Designing a minibinder against a Bacteroidota protein

The target is a Bacteroidota protein annotated as a nuclear pore complex subunit, and this sequence may be just one domain of it: MEPLLIEKTDDTPGIHFDPAQNIFQIAGKSMPENPVKFYSKVFEWLNTFSSEVDSGTSILLNVRFDYFNTASSKLFLDLLDLFAELVEAGATVKVLWNYRKGDDDMKDAGEEYAEMVEIPFEYKEN

The starting binder has 85 residues: QSEEIIEVFWELLREALEEMKEEVEEEYEDEDEAEEVLEEMEKEFIQDAIDVFEEALEYGDDEDYLKRFMRFLLNRYLRRFRRRR

The predicted pose of the binder on its target:
Amino acid sequence: MEPLLIEKTDDTPGIHFDPAQNIFQIAGKSMPENPVKFYSKVFEWLNTFSSEVDSGTSILLNVRFDYFNTASSKLFLDLLDLFAELVEAGATVKVLWNYRKGDDDMKDAGEEYAEMVEIPFEYKEN
Amino acid sequence: QSEEIIEVFWELLREALEEMKEEVEEEYEDEDEAEEVLEEMEKEFIQDAIDVFEEALEYGDDEDYLKRFMRFLLNRYLRRFRRRR
Repeated sequence: MEPLLIEKTDDTPGIHFDPAQNIFQIAGKSMPENPVKFYSKVFEWLNTFSSEVDSGTSILLNVRFDYFNTASSKLFLDLLDLFAELVEAGATVKVLWNYRKGDDDMKDAGEEYAEMVEIPFEYKEN
Repeated sequence: QSEEIIEVFWELLREALEEMKEEVEEEYEDEDEAEEVLEEMEKEFIQDAIDVFEEALEYGDDEDYLKRFMRFLLNRYLRRFRRRR
């Protein structure tokens, strides 16, 4: 399956999903002008991947948002739900939630997501 | 159909605002001070909730999803409030 490569911009995160290299990364700021249009590309890729993922696949989703607005926070919950579906298909999924030192709001967001999805989170202060 | 989801949204929003009011008022002895804080928090919260709901209508999100997201949004506002006090 071809990797998903979306370059980071000032307003949108960089996304690098490459199962062959076992890379699953999201990083940067998320305040796209059209949030649904931006994230639909990611959802389409994940829906295709879910039909191809093998039982026993291990995924570490490495997330480092510098900032995200409320619309993005909703769409990211959709994204996590798709990763949770991979767990039901037999994959092991863990989220590495990065936050900067002193960014209590970002840390809290990770903890809130962890309470809403059945995916284990690890937290990393940067 | 869409009228039902609109009613659900307004009920969820009203319940969230009521909870926000209760939590903020518990932290202040002066009712006027609580109201000043609440006016800005409520304005921002309502704007955020409506913006997300407009997209949810377009893409057919269901009642359970709206409940999950409203709880997420409220908890973020309350945690910010408690830290800044």

The site on the target is mostly helical. One stretch includes T70, K74, L77, D78 and D81, another runs from D104 to M116 and is rich in acidic residues, and V36 lies nearby. Every structure and outcome here is computed rather than measured, with each effect judged by comparing predicted interfaces. Each variant is built on and compared with the best design so far, called the reference.

1. Is F69M a stronger binder, a weaker one, or no different? Much weaker, by prediction. In the binder's third helix, F69 rests against target T70, S73 and K74. With methionine there is no reliable model of the complex, suggesting that a flexible chain cannot replace the flat ring.

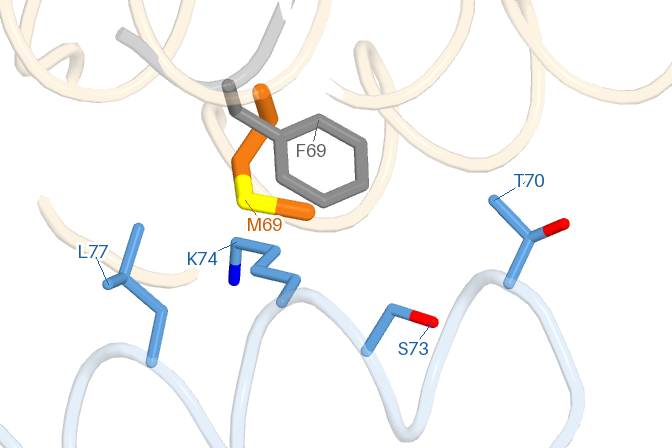
F69M, with the old side chain in gray, the new one in orange, and target T70, S73, K74 and L77 in blue. Only one of the repeated predictions is pictured each time, with dashes for its possible hydrogen bonds; the discussion ignores those that don't recur across predictions.

2. Does R76L reduce binding? No, predicted binding increases. This third-helix position trades a salt bridge with target D105 for packing against D108 and A109, so a compact nonpolar side chain may fit the spot better. R76L joins the reference.

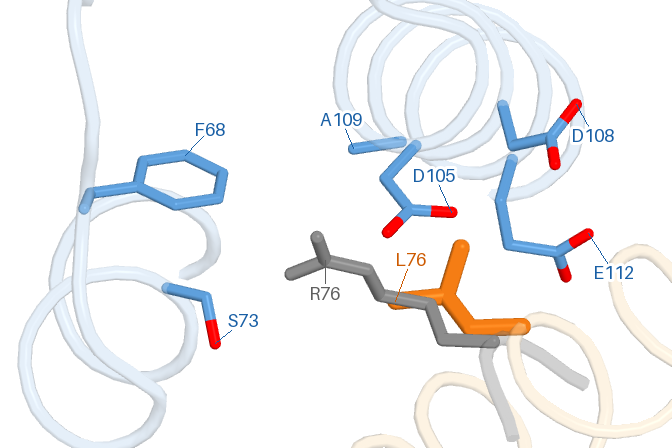
R76L beside target D105, D108 and A109.

3. Is binding enhanced by F72P? No, it is predicted to fall sharply. The binder's F72 lies against target E112, Y113 and M116. Proline removes that ring and probably distorts the third helix, and the binder can no longer be placed with confidence.

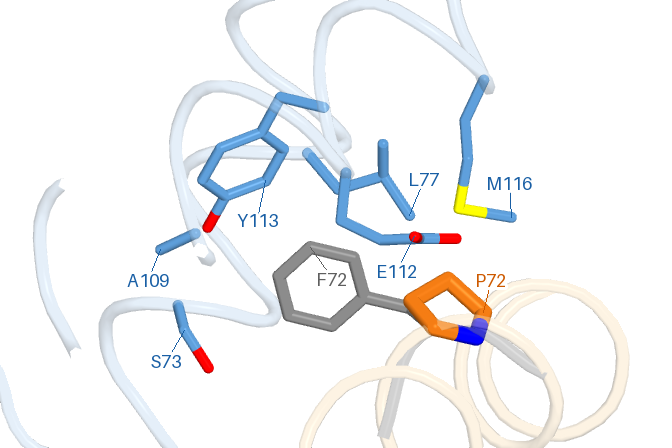
F72P laid onto the earlier pose, with target E112, Y113 and M116.

4. Does R80N improve the fit at the interface? No, modelled binding is far worse. R80, in the binder's third helix, forms a salt bridge with target D105. The variant docks differently, with its asparagine touching target N69 and hydrogen bonding to T70, so the lost charge may have helped orient the binder.

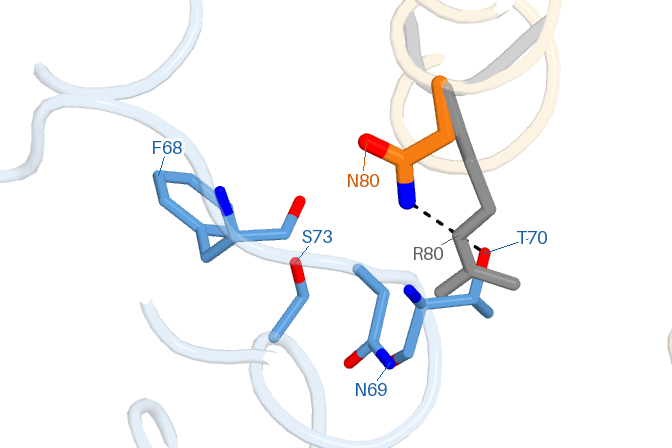
R80N near target N69 and T70, with the old binder laid onto the new pose.

5. Does R79D make binding stronger, weaker or no different? Weaker, in the prediction. The binder's third-helix R79 forms salt bridges with target E111, E112 and E115. Aspartate still touches target D108, but loses those bridges and is likely repelled by D108 and E112.

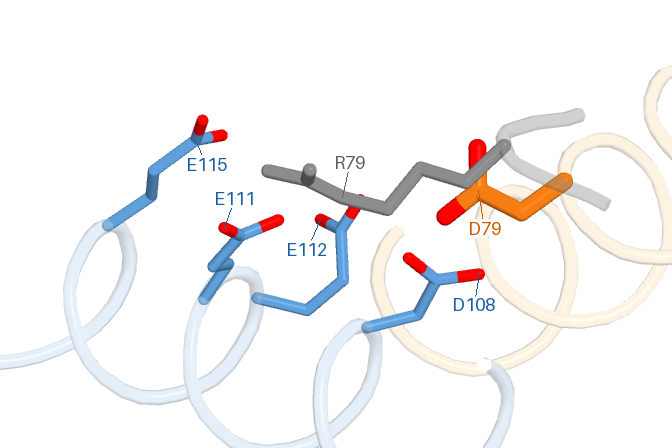
R79D among target D108, E111, E112 and E115.

6. Does R68I reduce binding? Yes, predicted binding drops steeply. From the third helix, R68 leans on target L77, pairs with D81 and hydrogen bonds to the backbone of M116. Isoleucine is short and nonpolar, which may explain why no convincing complex emerges.

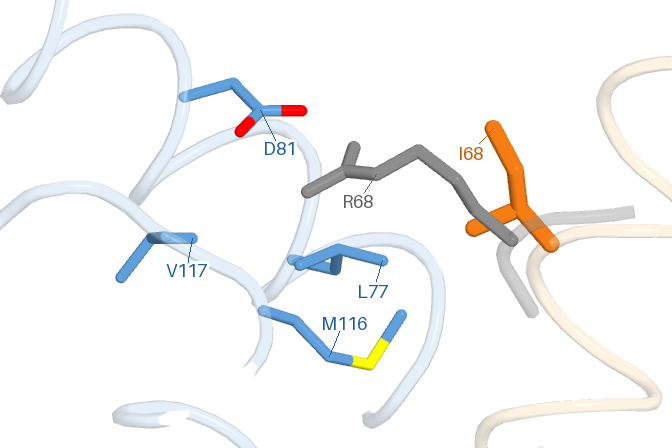
R68I with target L77, D81 and M116.

7. Is binding enhanced by V52D? No, it is diminished in the model. V52, in the binder's second helix, nestles against target T70 and K74, while aspartate only grazes them. Nonpolar packing seems more useful here than a negative charge near the lysine.

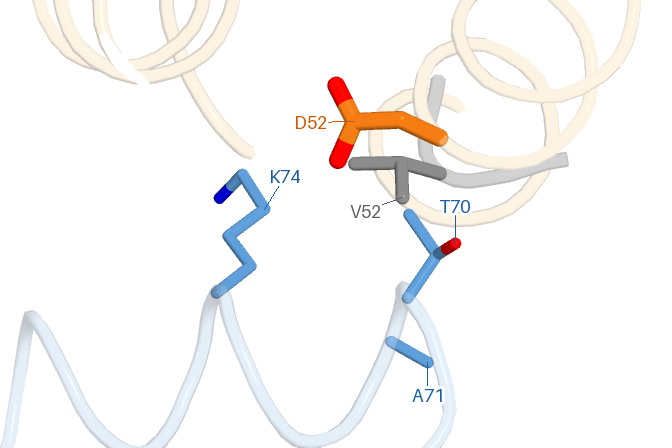
V52D beside target T70, A71 and K74.

8. Does F72T improve complementarity? No, predicted binding is much worse, and the docking becomes uncertain. Threonine is probably too small to cover target E112, Y113 and M116 as phenylalanine does, which suggests that proline's problem goes beyond helix distortion.

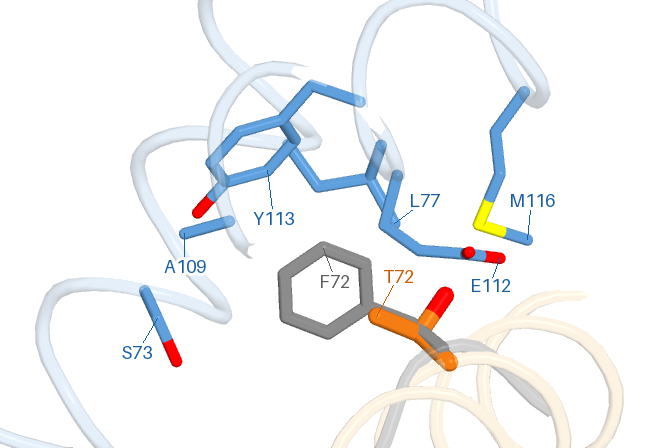
F72T laid onto the earlier pose, facing target E112, Y113 and M116.

9. Is D61E stronger, weaker or unchanged as a binder? Far weaker, as computed. D61, in a binder loop, forms a salt bridge with target K74. Glutamate keeps it but comes close to target D78. Repulsion may contribute, though the contacts hardly explain so large a loss.

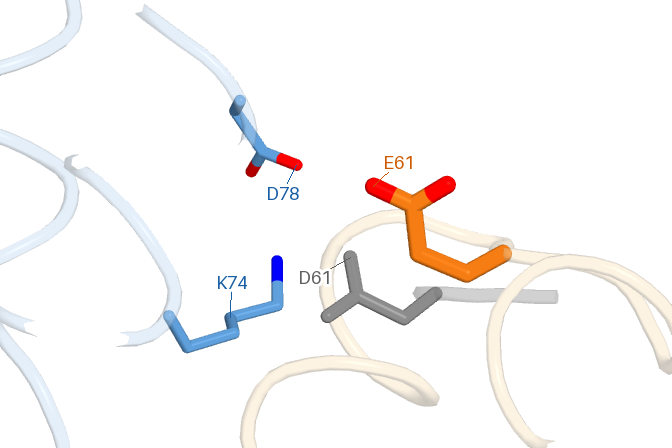
D61E near target K74 and D78.

10. Does R79Y reduce binding? Yes, greatly, according to the prediction. The binder has no dependable placement, plausibly because a bulky neutral ring cannot reproduce arginine's salt bridges with target E111, E112 and E115.

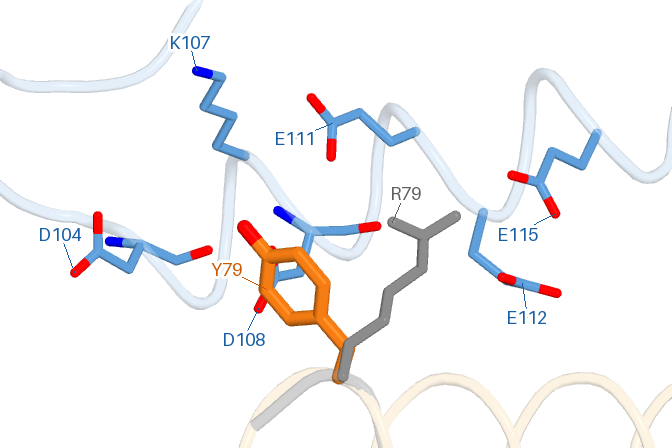
R79Y laid onto the earlier pose, with target D108, E111, E112 and E115.

11. Is binding enhanced by F69I? No, predicted binding is diminished. The reference's phenylalanine touches target T70 and K74, whereas isoleucine reaches only K74. Taken with the methionine result, this suggests that being hydrophobic is not enough and the ring's shape matters.

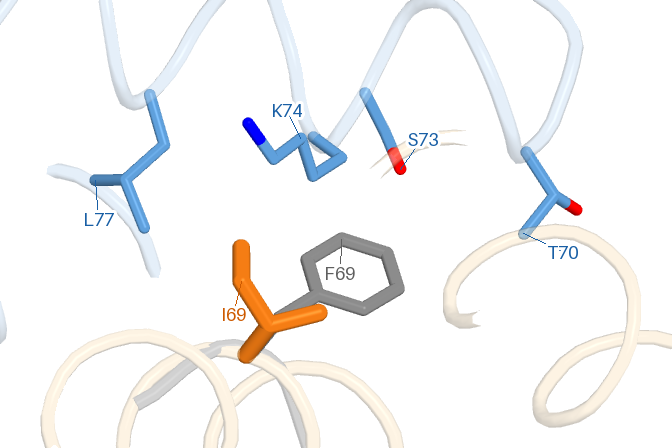
F69I beside target T70, S73 and K74.

12. Does R83K improve the fit? No, modelled binding worsens. Near the end of the third helix, R83 touches target D104 and forms salt bridges with D105 and D108. Lysine pairs with target D108 and E111 instead. The charge is the same, so arginine's broad tip may better suit the aspartate cluster.

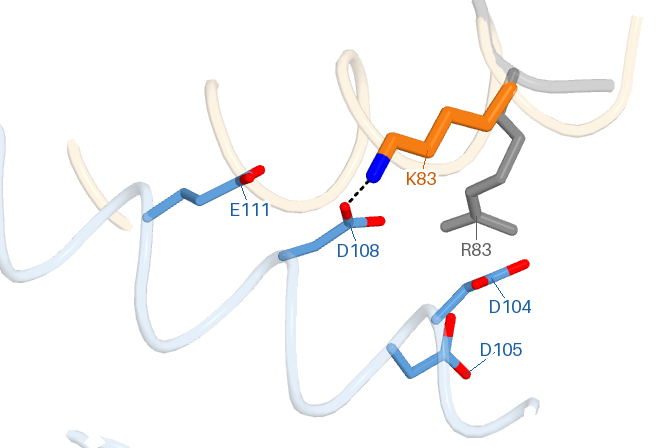
R83K among target D104, D105, D108 and E111.

13. Does R83A strengthen binding, weaken it or leave it alone? It severely weakens predicted binding, leaving no trustworthy arrangement of the complex. Alanine lacks both the reach and the charge to engage target D105 and D108, a likely reason it costs more than lysine.

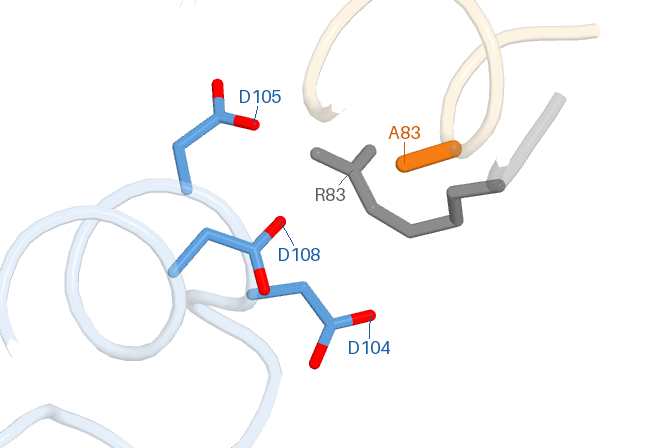
R83A with target D104, D105 and D108.

14. Does Y65E reduce binding? No, it increases it in the prediction. In the reference, the third-helix Y65 only brushes target D78, and glutamate puts a like charge near that residue, so the local contacts do not explain the gain. The helix may settle differently: binder R68, F72 and L76 gain packing against target M116, L77 and E112, respectively. Y65E joins R76L in the reference.

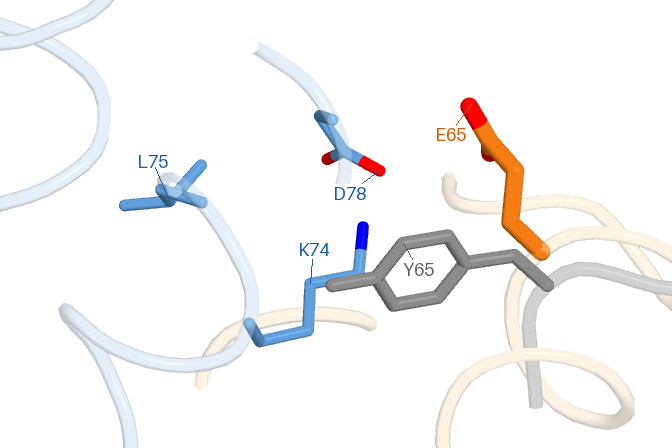
Y65E near target K74, L75 and D78.

15. Is binding enhanced by R79E? No, computed binding is diminished. The salt bridges to target E111 and E112 disappear, and the glutamate sits near target D108. As with aspartate, a negative charge appears mismatched to this acidic surface.

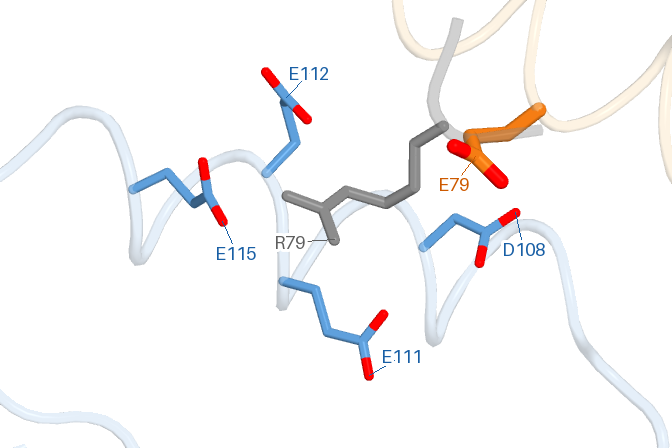
R79E facing target D108, E111 and E112.

16. Does R68K improve complementarity? No, predicted binding is about the same. Lysine keeps the packing against target L77 and M116 and the salt bridge with D81, so the lost hydrogen bond to the M116 backbone seems dispensable. The reference retains arginine.

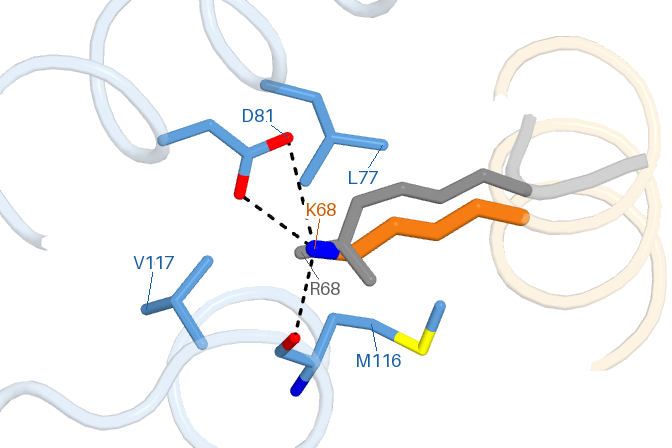
R68K with target L77, D81 and M116.

17. Is F72Y a stronger binder, a weaker one, or no different? Essentially no different, by prediction. Tyrosine loses touch with target L77 but still covers E112, Y113 and M116, suggesting that either aromatic ring serves. The reference keeps phenylalanine.

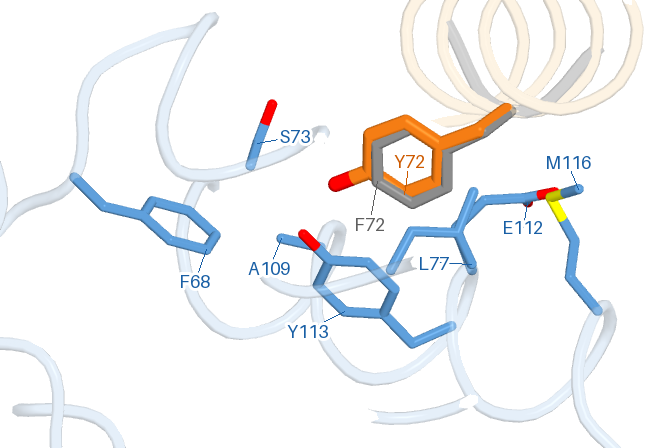
F72Y beside target L77, E112, Y113 and M116.

18. Does R83M reduce binding? Yes, modelled binding falls. The reference's arginine forms salt bridges with target D104, D105 and D108, while methionine scarcely reaches D108. Length without charge appears insufficient.

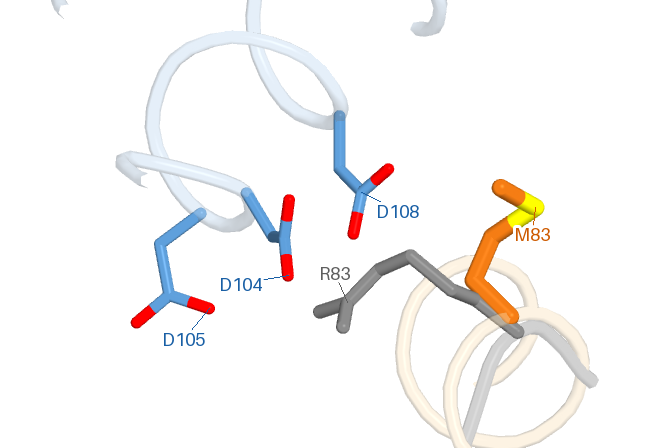
R83M near target D104, D105 and D108.

19. Is binding enhanced by D61Y? Yes, predicted binding is enhanced. The loop residue gives up its salt bridge with target K74 and instead lies against V36 and K74. Binder E65 now pairs with that lysine, and binder F69 regains contact with target S73. The ring seems to add packing while a neighbor takes over the charge pairing. D61Y is kept.

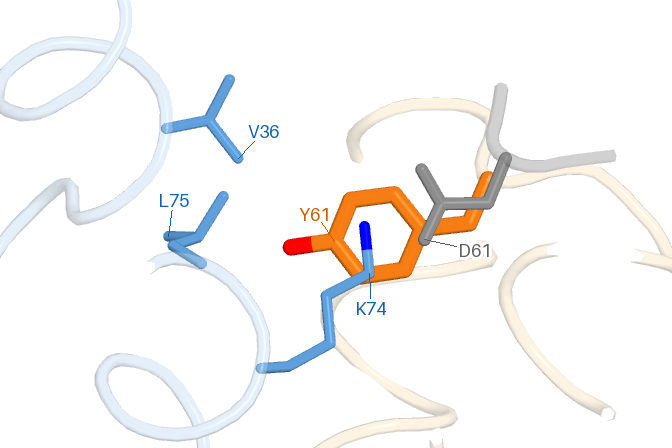
D61Y with target V36, K74 and L75.

The best design carries the substitutions R76L, Y65E and D61Y. Its interface is modelled with confidence, and it is predicted to bind far better than the start.

Final sequence: QSEEIIEVFWELLREALEEMKEEVEEEYEDEDEAEEVLEEMEKEFIQDAIDVFEEALEYGYDEDELKRFMRFLLNLYLRRFRRRR

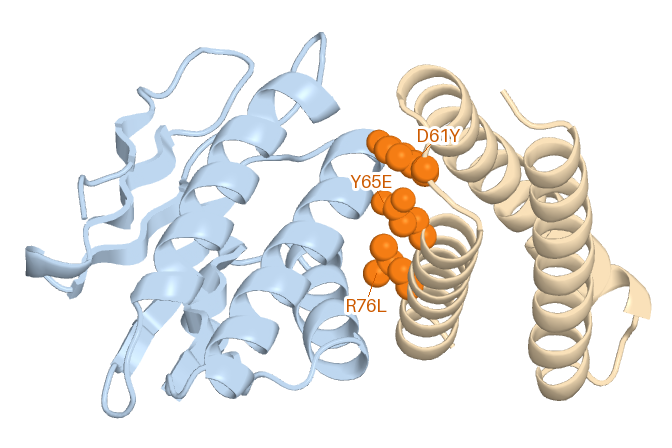
The final complex, with the target in pale blue, the binder in pale orange, and the side chains from D61Y, Y65E and R76L as orange spheres.

So what does this target want? The predictions favor a helix that presents positive charges to its acidic residues: binder R79 toward target E111 and E112, binder R80 toward target D105, and binder R83 toward target D104, D105 and D108. Position 83 prefers arginine even to lysine, while position 68 accepts either opposite target D81.

They also favor close packing alongside those charges. On the binder, that means valine at 52 and phenylalanine at 69 against target T70 and K74, phenylalanine or tyrosine at 72 against target Y113 and M116, and leucine at 76 over target A109. Tyrosine at 61 reaches target V36, with glutamate at 65 pairing with target K74, though that tyrosine is tested only with the glutamate present.

The predictions argue against removing the binder's rings at 69 and 72, dropping its positive charge at 68, 79, 80 or 83, placing aspartate at 52, or lengthening the acid at 61 to glutamate.